User: A phenylalanine at the very end of the target chain stands out in this site. The target is a histidine kinase from Bacillales, possibly just one domain, and the binder is a three-helix minibinder.

Target: MNVLIQNLLKVAKIDAKAISFDKEPGNLVDTTEEVLNRLQSMISDKNILIDWNAPREIVVIHDKLWMQEALLNLLKNAIEHSKPGGKIMIQAKNSPIYTELVIQDFGEGISAEELPHIFERFYKSSSSKKHGSTGIGLALVKAIIEAHHALITVESEKNAYTKFTIIFMKF

Starting binder: MSEEEYDRKFDEAIEWLEENGIDPEEFFEKLRRILRGHKGYRNPEEVIERFERRWRERRRRRRQ

Structure prediction before any mutation:
């Protein structure tokens, strides 16, 4: 069955608290880099420049596999919405009360009209390409992030950039 | 999280602000926006007020 149905089931299970997350202290930098390695062919095929800025280690309590599922969806979205030869900036910063992870592309952008809806289940953007770019993926991202005592926000300007910010709270 | 754990986290953050020369007002504004957007905090203003109170108390003690 297809990825959309699988993601819908995952969102429903998370919302119903039917998933037992295995959250452990782990290096978010490793978690992110493993996803980037998995996406290397997509990155290479589109000649995307990855600008990755992080300390060597940022310890965050998270379920590594579920967090990688969230990051995979975000980074695929960034690659697909980028122009060939485009740039994706990823930055991670740590403080005693939260960790911040930013993923920013400089592609198609999201209009102000669409921006409030991108995390909704079943949302289809009029400007999104079908391949790997679905509102279901972003709904799953939000469900996973919120299950981790974290917040995800988006800033975007049409035809300029999209910036996702994840804040992992430490209290 | 216990009150003792909250207080410890706040004290760590206060030390971090001081060590890095970060403007507390800018930091509290950003934290307020984060907490307001975060579904896990029922009363974000109360959390911020607790943090700010500990900041003011720490600065007063250091001046003494």
């Amino acid at each position: 069955m297809n990825v959309l149905i699988q993601n819908l089931l995952k969102v429903a299970k998370i919302d119903a608290k039917a998933i037992s997350f295995d959250k452990e202290p782990g290096n978010l930098v490793d978690t992110t880099e493993e996803v980037l390695n998995r996406l290397q062919s997509m990155i290479s095929d589109k000649n995307i420049l990855i600008d990755w800025n992080a300390p060597r280690e940022i310890v965050v309590i998270h379920d590594k596999l579920w967090m990688q599922e969230a990051l995979l969806n975000l980074l695929k979205n960034a690659i697909e919405h980028s122009k060939p030869g485009g740039k994706i900036m990823i930055q991670a910063k740590n403080s005693p009360i939260y960790t911040e992870l930013v993923i920013q592309d400089f592609g198609e952008g999201i209009s102000a009209e669409e921006l409030p809806h991108i995390f909704e289940r079943f949302y289809k953007s009029s400007s999104s390409k079908k391949h790997g770019s679905t509102g279901i993926g972003l709904a799953l991202v939000k469900a996973i992030i919120e299950a981790h005592h974290a917040l995800i926000t988006v800033e975007s300007e049409k035809n300029a950039y999209t910036k996702f910010t994840i804040i992992f709270m430490k209290f | 999280m216990s009150e003792e754990e909250y207080d410890r986290k706040f004290d760590e953050a206060i030390e971090w602000l001081e060590e890095n020369g970060i403007d507390p007002e800018e930091f509290f504004e950003k934290l307020r926006r984060i907490l307001r957007g975060h579904k896990g905090y029922r009363n974000p203003e109360e959390v911020i007020e607790r943090f700010e109170r500990r900041w003011r108390e720490r600065r007063r003690r250091r001046r003494q």

How does the binder meet it?

Reply: That terminal residue, the target's F171, lies against binder residues M1, Y6, F10, Y41 and V47. Helix 1 also covers the target's S95–I97 loop, helix 2 crosses its strands, and the following binder loop reaches target E146, H149 and A150. All structures and binding outcomes here are computed predictions, not measurements. Each mutant is built on the template, the best design so far.

User: How does binder mutation A13G stack up against the template?

Reply: Far behind in predicted binding. A13, in helix 1, only grazes target P96 and I97, yet the mutant cannot be placed reliably. Glycine can loosen a helix, but such light contacts don't explain the drop.

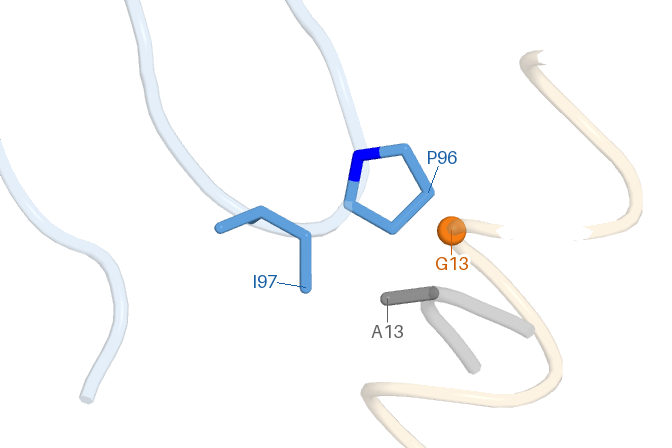
A13G beside target P96 and I97, with the old side chain gray, the new one orange and target residues blue. These views use one predicted model apiece and draw its polar contacts as dashes; the discussion ignores those that don't recur across predictions.

User: What would you expect from L35V?

Reply: Expect weaker binding. Both side chains, in helix 2, just brush target M169 and F171. Binder H38 gains target L151, but binder Y41 loses its hydrogen bond to H149. Shorter, beta-branched valine may shift the neighboring loop.

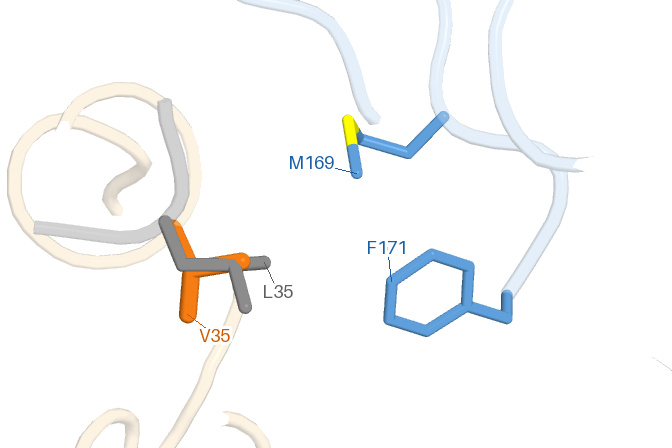
L35V near target M169 and F171.

User: Is the W16F, Y41D mutant a stronger binder or a weaker one?

Reply: A much weaker one, as modelled, with no dependable placement. In the template, W16 rests on target S95 and P96, while Y41 lies against H149, M169 and F171 and hydrogen-bonds to H149 and the F171 backbone. Either the smaller ring or the short, charged aspartate could be responsible.

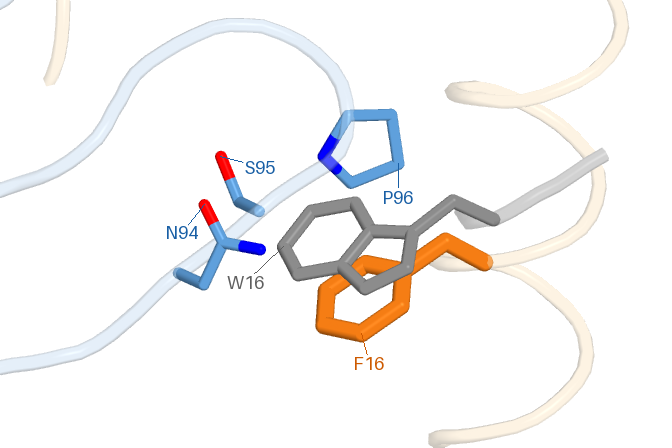
W16F beside target N94, S95 and P96.

User: Give the expected outcome of H38M.

Reply: Likely much improved, and this becomes the template. The loop histidine hydrogen-bonds to the backbone of target H149 and A150. Methionine gives that up, keeps contact with A150 and M169, and reaches L151 and I167. A flexible, nonpolar chain seems to suit this hydrophobic patch. Elsewhere, binder W16 and L17 gain target I97 and K30 hydrogen-bonds to Y98, while L31 loses its contacts and K39 its salt bridge to E146.

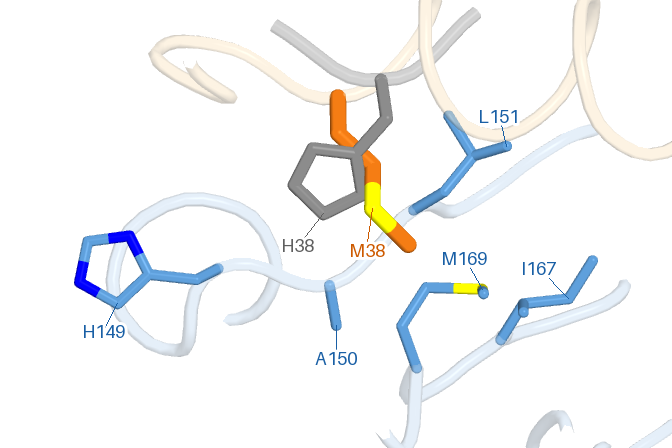
H38M among target H149, A150, L151, I167 and M169.

User: What happens to binding with L17Q, K39E and V47T?

Reply: It likely falls steeply, and the complex becomes uncertain. L17 and V47 offer nonpolar surfaces to target I97 and F171, and both turn polar. K39E puts a negative charge beside target E146. Any of these could hurt.

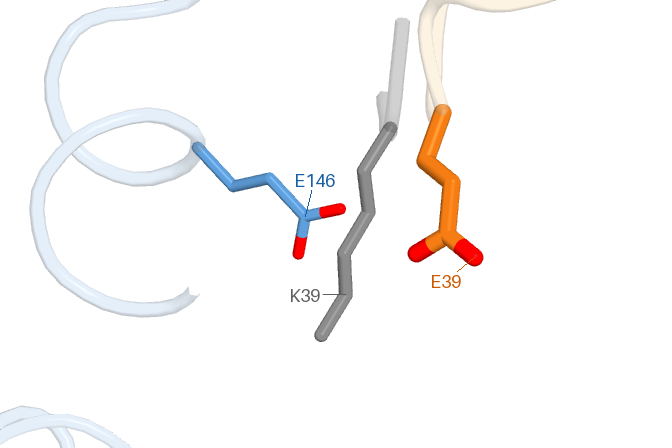
K39E next to target E146.

User: With M38Q, is binding tightened or loosened?

Reply: Greatly loosened, by the prediction, with no trustworthy arrangement. Glutamine is about methionine's size but would bring a polar amide to target A150, L151, I167 and M169. That suggests nonpolar character matters more here than length.

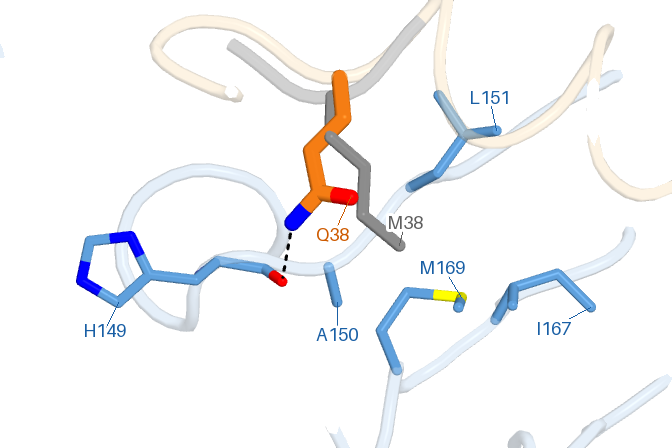
M38Q among target H149, A150, L151, I167 and M169.

User: How does the Y6R, K30R, I48V mutant compare with the template?

Reply: Ahead of it in predicted binding, so all three are carried forward. Arginine 30, in helix 2, keeps lysine's hydrogen bond to target Y98 and adds a salt bridge to E100. Arginine 6 meets F171 more lightly than tyrosine does, and position 48 has no lasting target contact either way. No single mutation can take the credit.

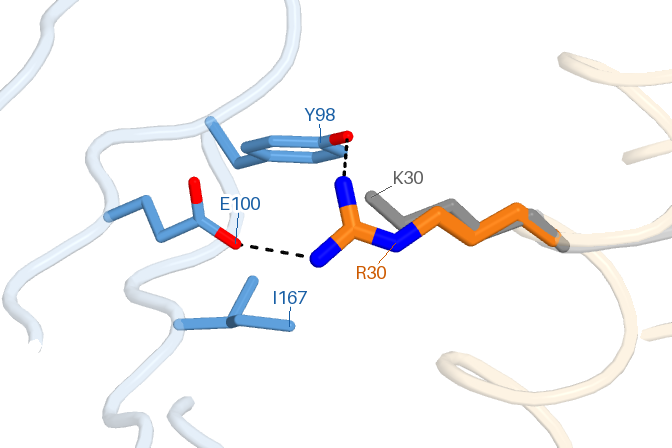
K30R near target Y98, E100 and I167.

User: What should I expect from E12W with K39H?

Reply: Expect far weaker binding. Position 12 still meets target P96, and 39 still meets E146. Binder F10, A13 and F27 gain contacts, but W16 and L17 lose target I97, and I34 loses M169. Bulky tryptophan may displace helix 1, though the histidine could also contribute.

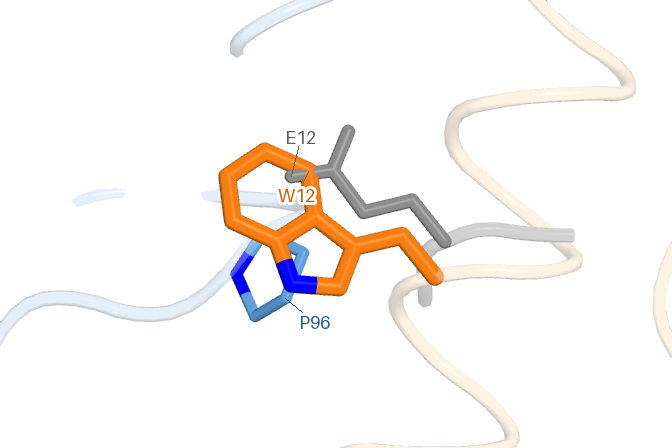
E12W beside target P96.

User: Do E12A and A13G together make a stronger binder or a weaker one?

Reply: A stronger one, as computed, and this is the new template. Alanine keeps the contact with target P96, while glycine only skims P96 and I97. Binder K9 gains target K170 and F51 gains I97, which L17 loses. Smaller side chains may let helix 1 settle differently. Since A13G alone does badly in the starting design, its effect apparently depends on the surrounding sequence.

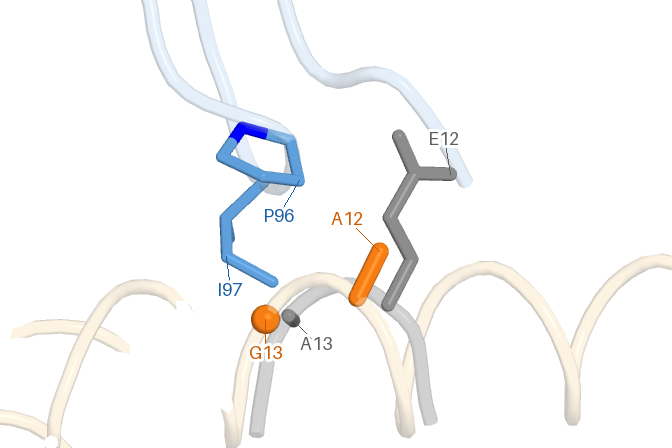
A13G and E12A beside target P96 and I97.

User: What is the outlook for F10W, A12K and R30K?

Reply: Binding is likely much impaired. Tryptophan only grazes target I97 and F171, whereas F10 sits firmly against F171. Lysine 12 still meets P96, and lysine 30 keeps the E100 salt bridge without the Y98 hydrogen bond. Binder W16 loses target I97 and I34 loses M169, perhaps because helix 1 is crowded.

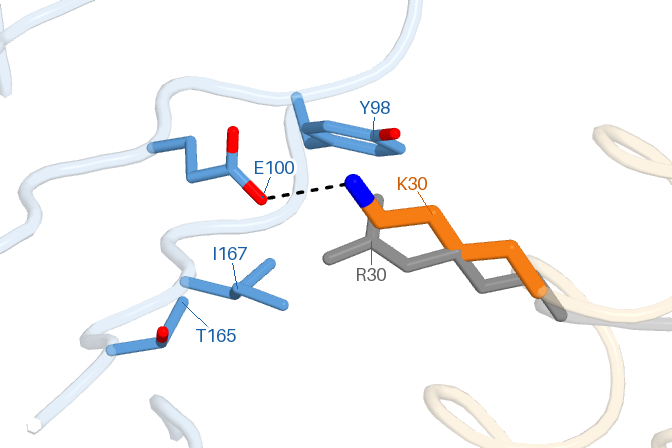
R30K near target Y98, E100, T165 and I167.

User: What happens to binding with G37K?

Reply: It likely stays put, and so does the template. At the end of helix 2, lysine lies along target L151, which glycine hardly reaches. Binder L31 and L35 gain target F171, but K9, W16 and I34 each give up some contact, so the changes may cancel.

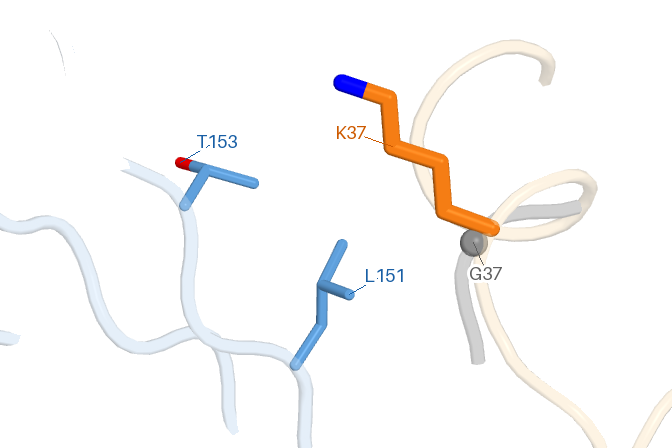
G37K beside target L151 and T153.

User: Do F10I, G13W and K39V tighten binding or loosen it?

Reply: They are predicted to loosen it sharply, leaving no reliable fit. Isoleucine removes the ring facing target F171, and valine shortens the chain beside E146. Tryptophan probably lacks room against P96 and I97, but the effects can't be separated.

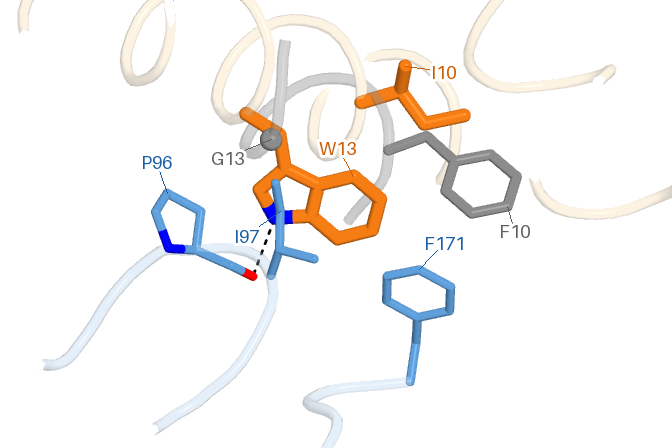
G13W and F10I near target P96, I97 and F171.

User: Where does the A12R, W16F, L35K mutant stand against the template?

Reply: Far behind, as modelled, with its position on the target unresolved. The mutations put a long, charged chain at target P96, shrink the ring covering S95–I97, and replace the leucine against M169 with a charge. Each is a plausible cause.

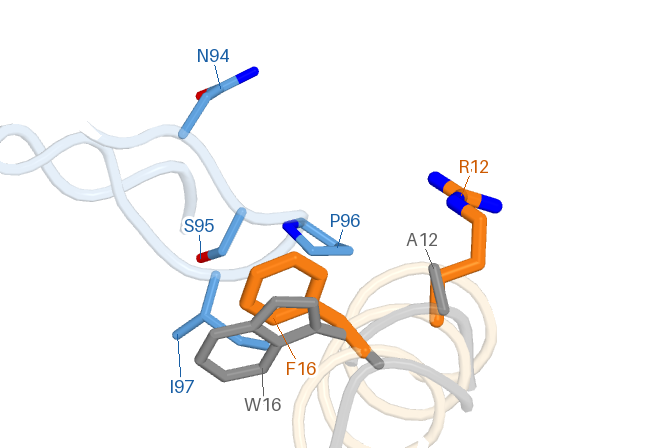
W16F and A12R near target N94, S95, P96 and I97, with the mutant laid onto the template's pose.

User: What would you expect if R30Y were applied?

Reply: Expect roughly unchanged binding, so the template stays. Tyrosine rests against target Y98 and hydrogen-bonds to E100, replacing arginine's hydrogen bond and salt bridge. A positive charge seems dispensable here.

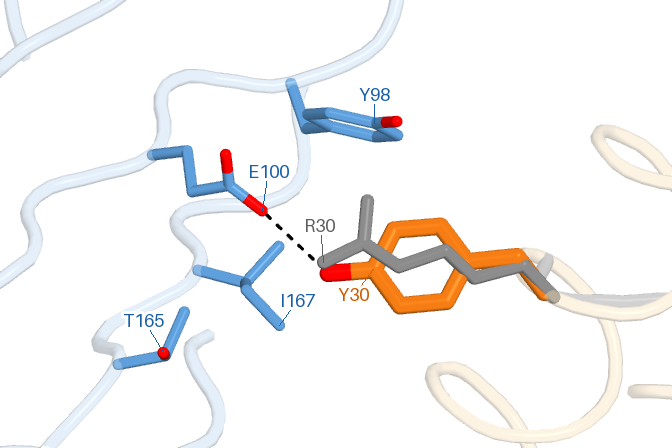
R30Y near target Y98, E100, T165 and I167.

User: Is R30K alone stronger or weaker?

Reply: Neither; it is predicted to bind about equally, and R30 remains. Lysine makes the same hydrogen bond to target Y98 and salt bridge to E100. This points to F10W or A12K in the earlier loss, and casts doubt on K30R as the source of the earlier gain.

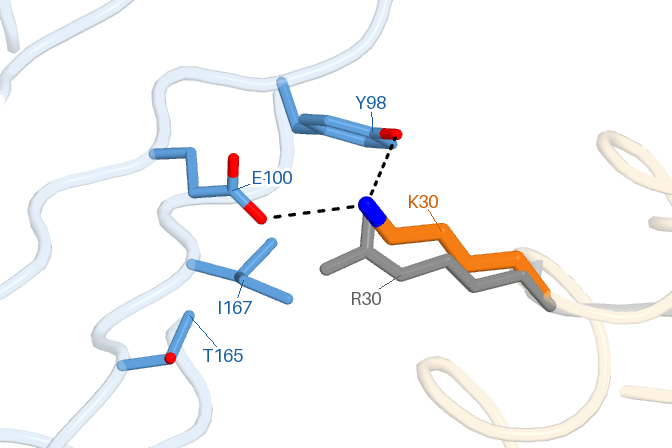
R30K beside target Y98, E100, T165 and I167.

User: Give the expected outcome of F10Y, F27A and K39I.

Reply: Likely much impaired. Tyrosine still meets target F171, and isoleucine still meets E146. Alanine 27, however, loses the ring's contacts with target I97 and Y98, and binder I34 loses M169. The gap under helix 2 is a likely cause, though not an isolated one.

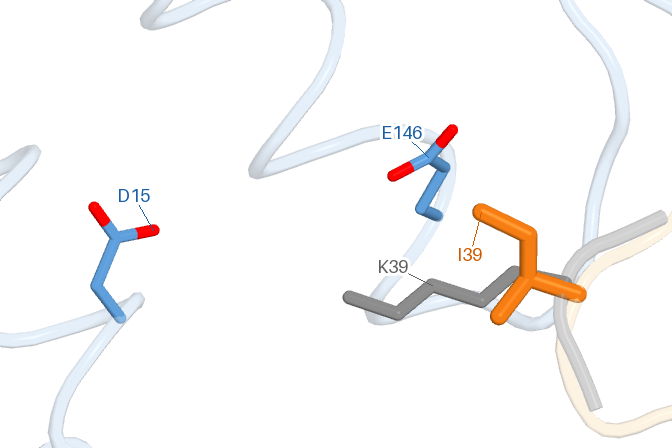
K39I near target D15 and E146.

User: Which design is best overall?

Reply: The one carrying Y6R, E12A, A13G, K30R, H38M and I48V. It has a confidently modelled interface and is predicted to bind far better than the start.

Final binder: MSEEERDRKFDAGIEWLEENGIDPEEFFERLRRILRGMKGYRNPEEVVERFERRWRERRRRRRQ

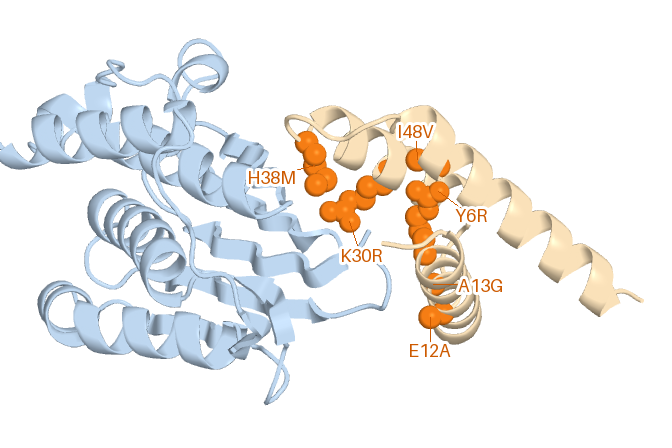
The final complex, with the target pale blue, the binder pale orange and side chains that differ from the start as orange spheres.

User: What does this target want from a binder?

Reply: The predictions favor a largely hydrophobic face. The clearest case is methionine at binder position 38, over the target's A150 and M169 patch, where histidine and glutamine fare far worse. I34 and L35 adjoin it, and leucine is preferred to valine at 35.

The best design surrounds target F171 with F10, Y41, V47 and F51, and covers the S95–Y98 stretch with W16 and F27. Small residues at 12 and 13 are favored as a pair, though not glycine 13 alone in the starting design. Position 30 accepts arginine, lysine or tyrosine, each able to reach target Y98 and E100. Every mutant replacing K39, beside target E146, scores poorly, but always with other mutations present.

The predictions argue against polar residues at 38 and, less certainly because those mutations come in groups, against bulk at 12 and 13, smaller side chains at 16 and 27, and new charges on the hydrophobic face.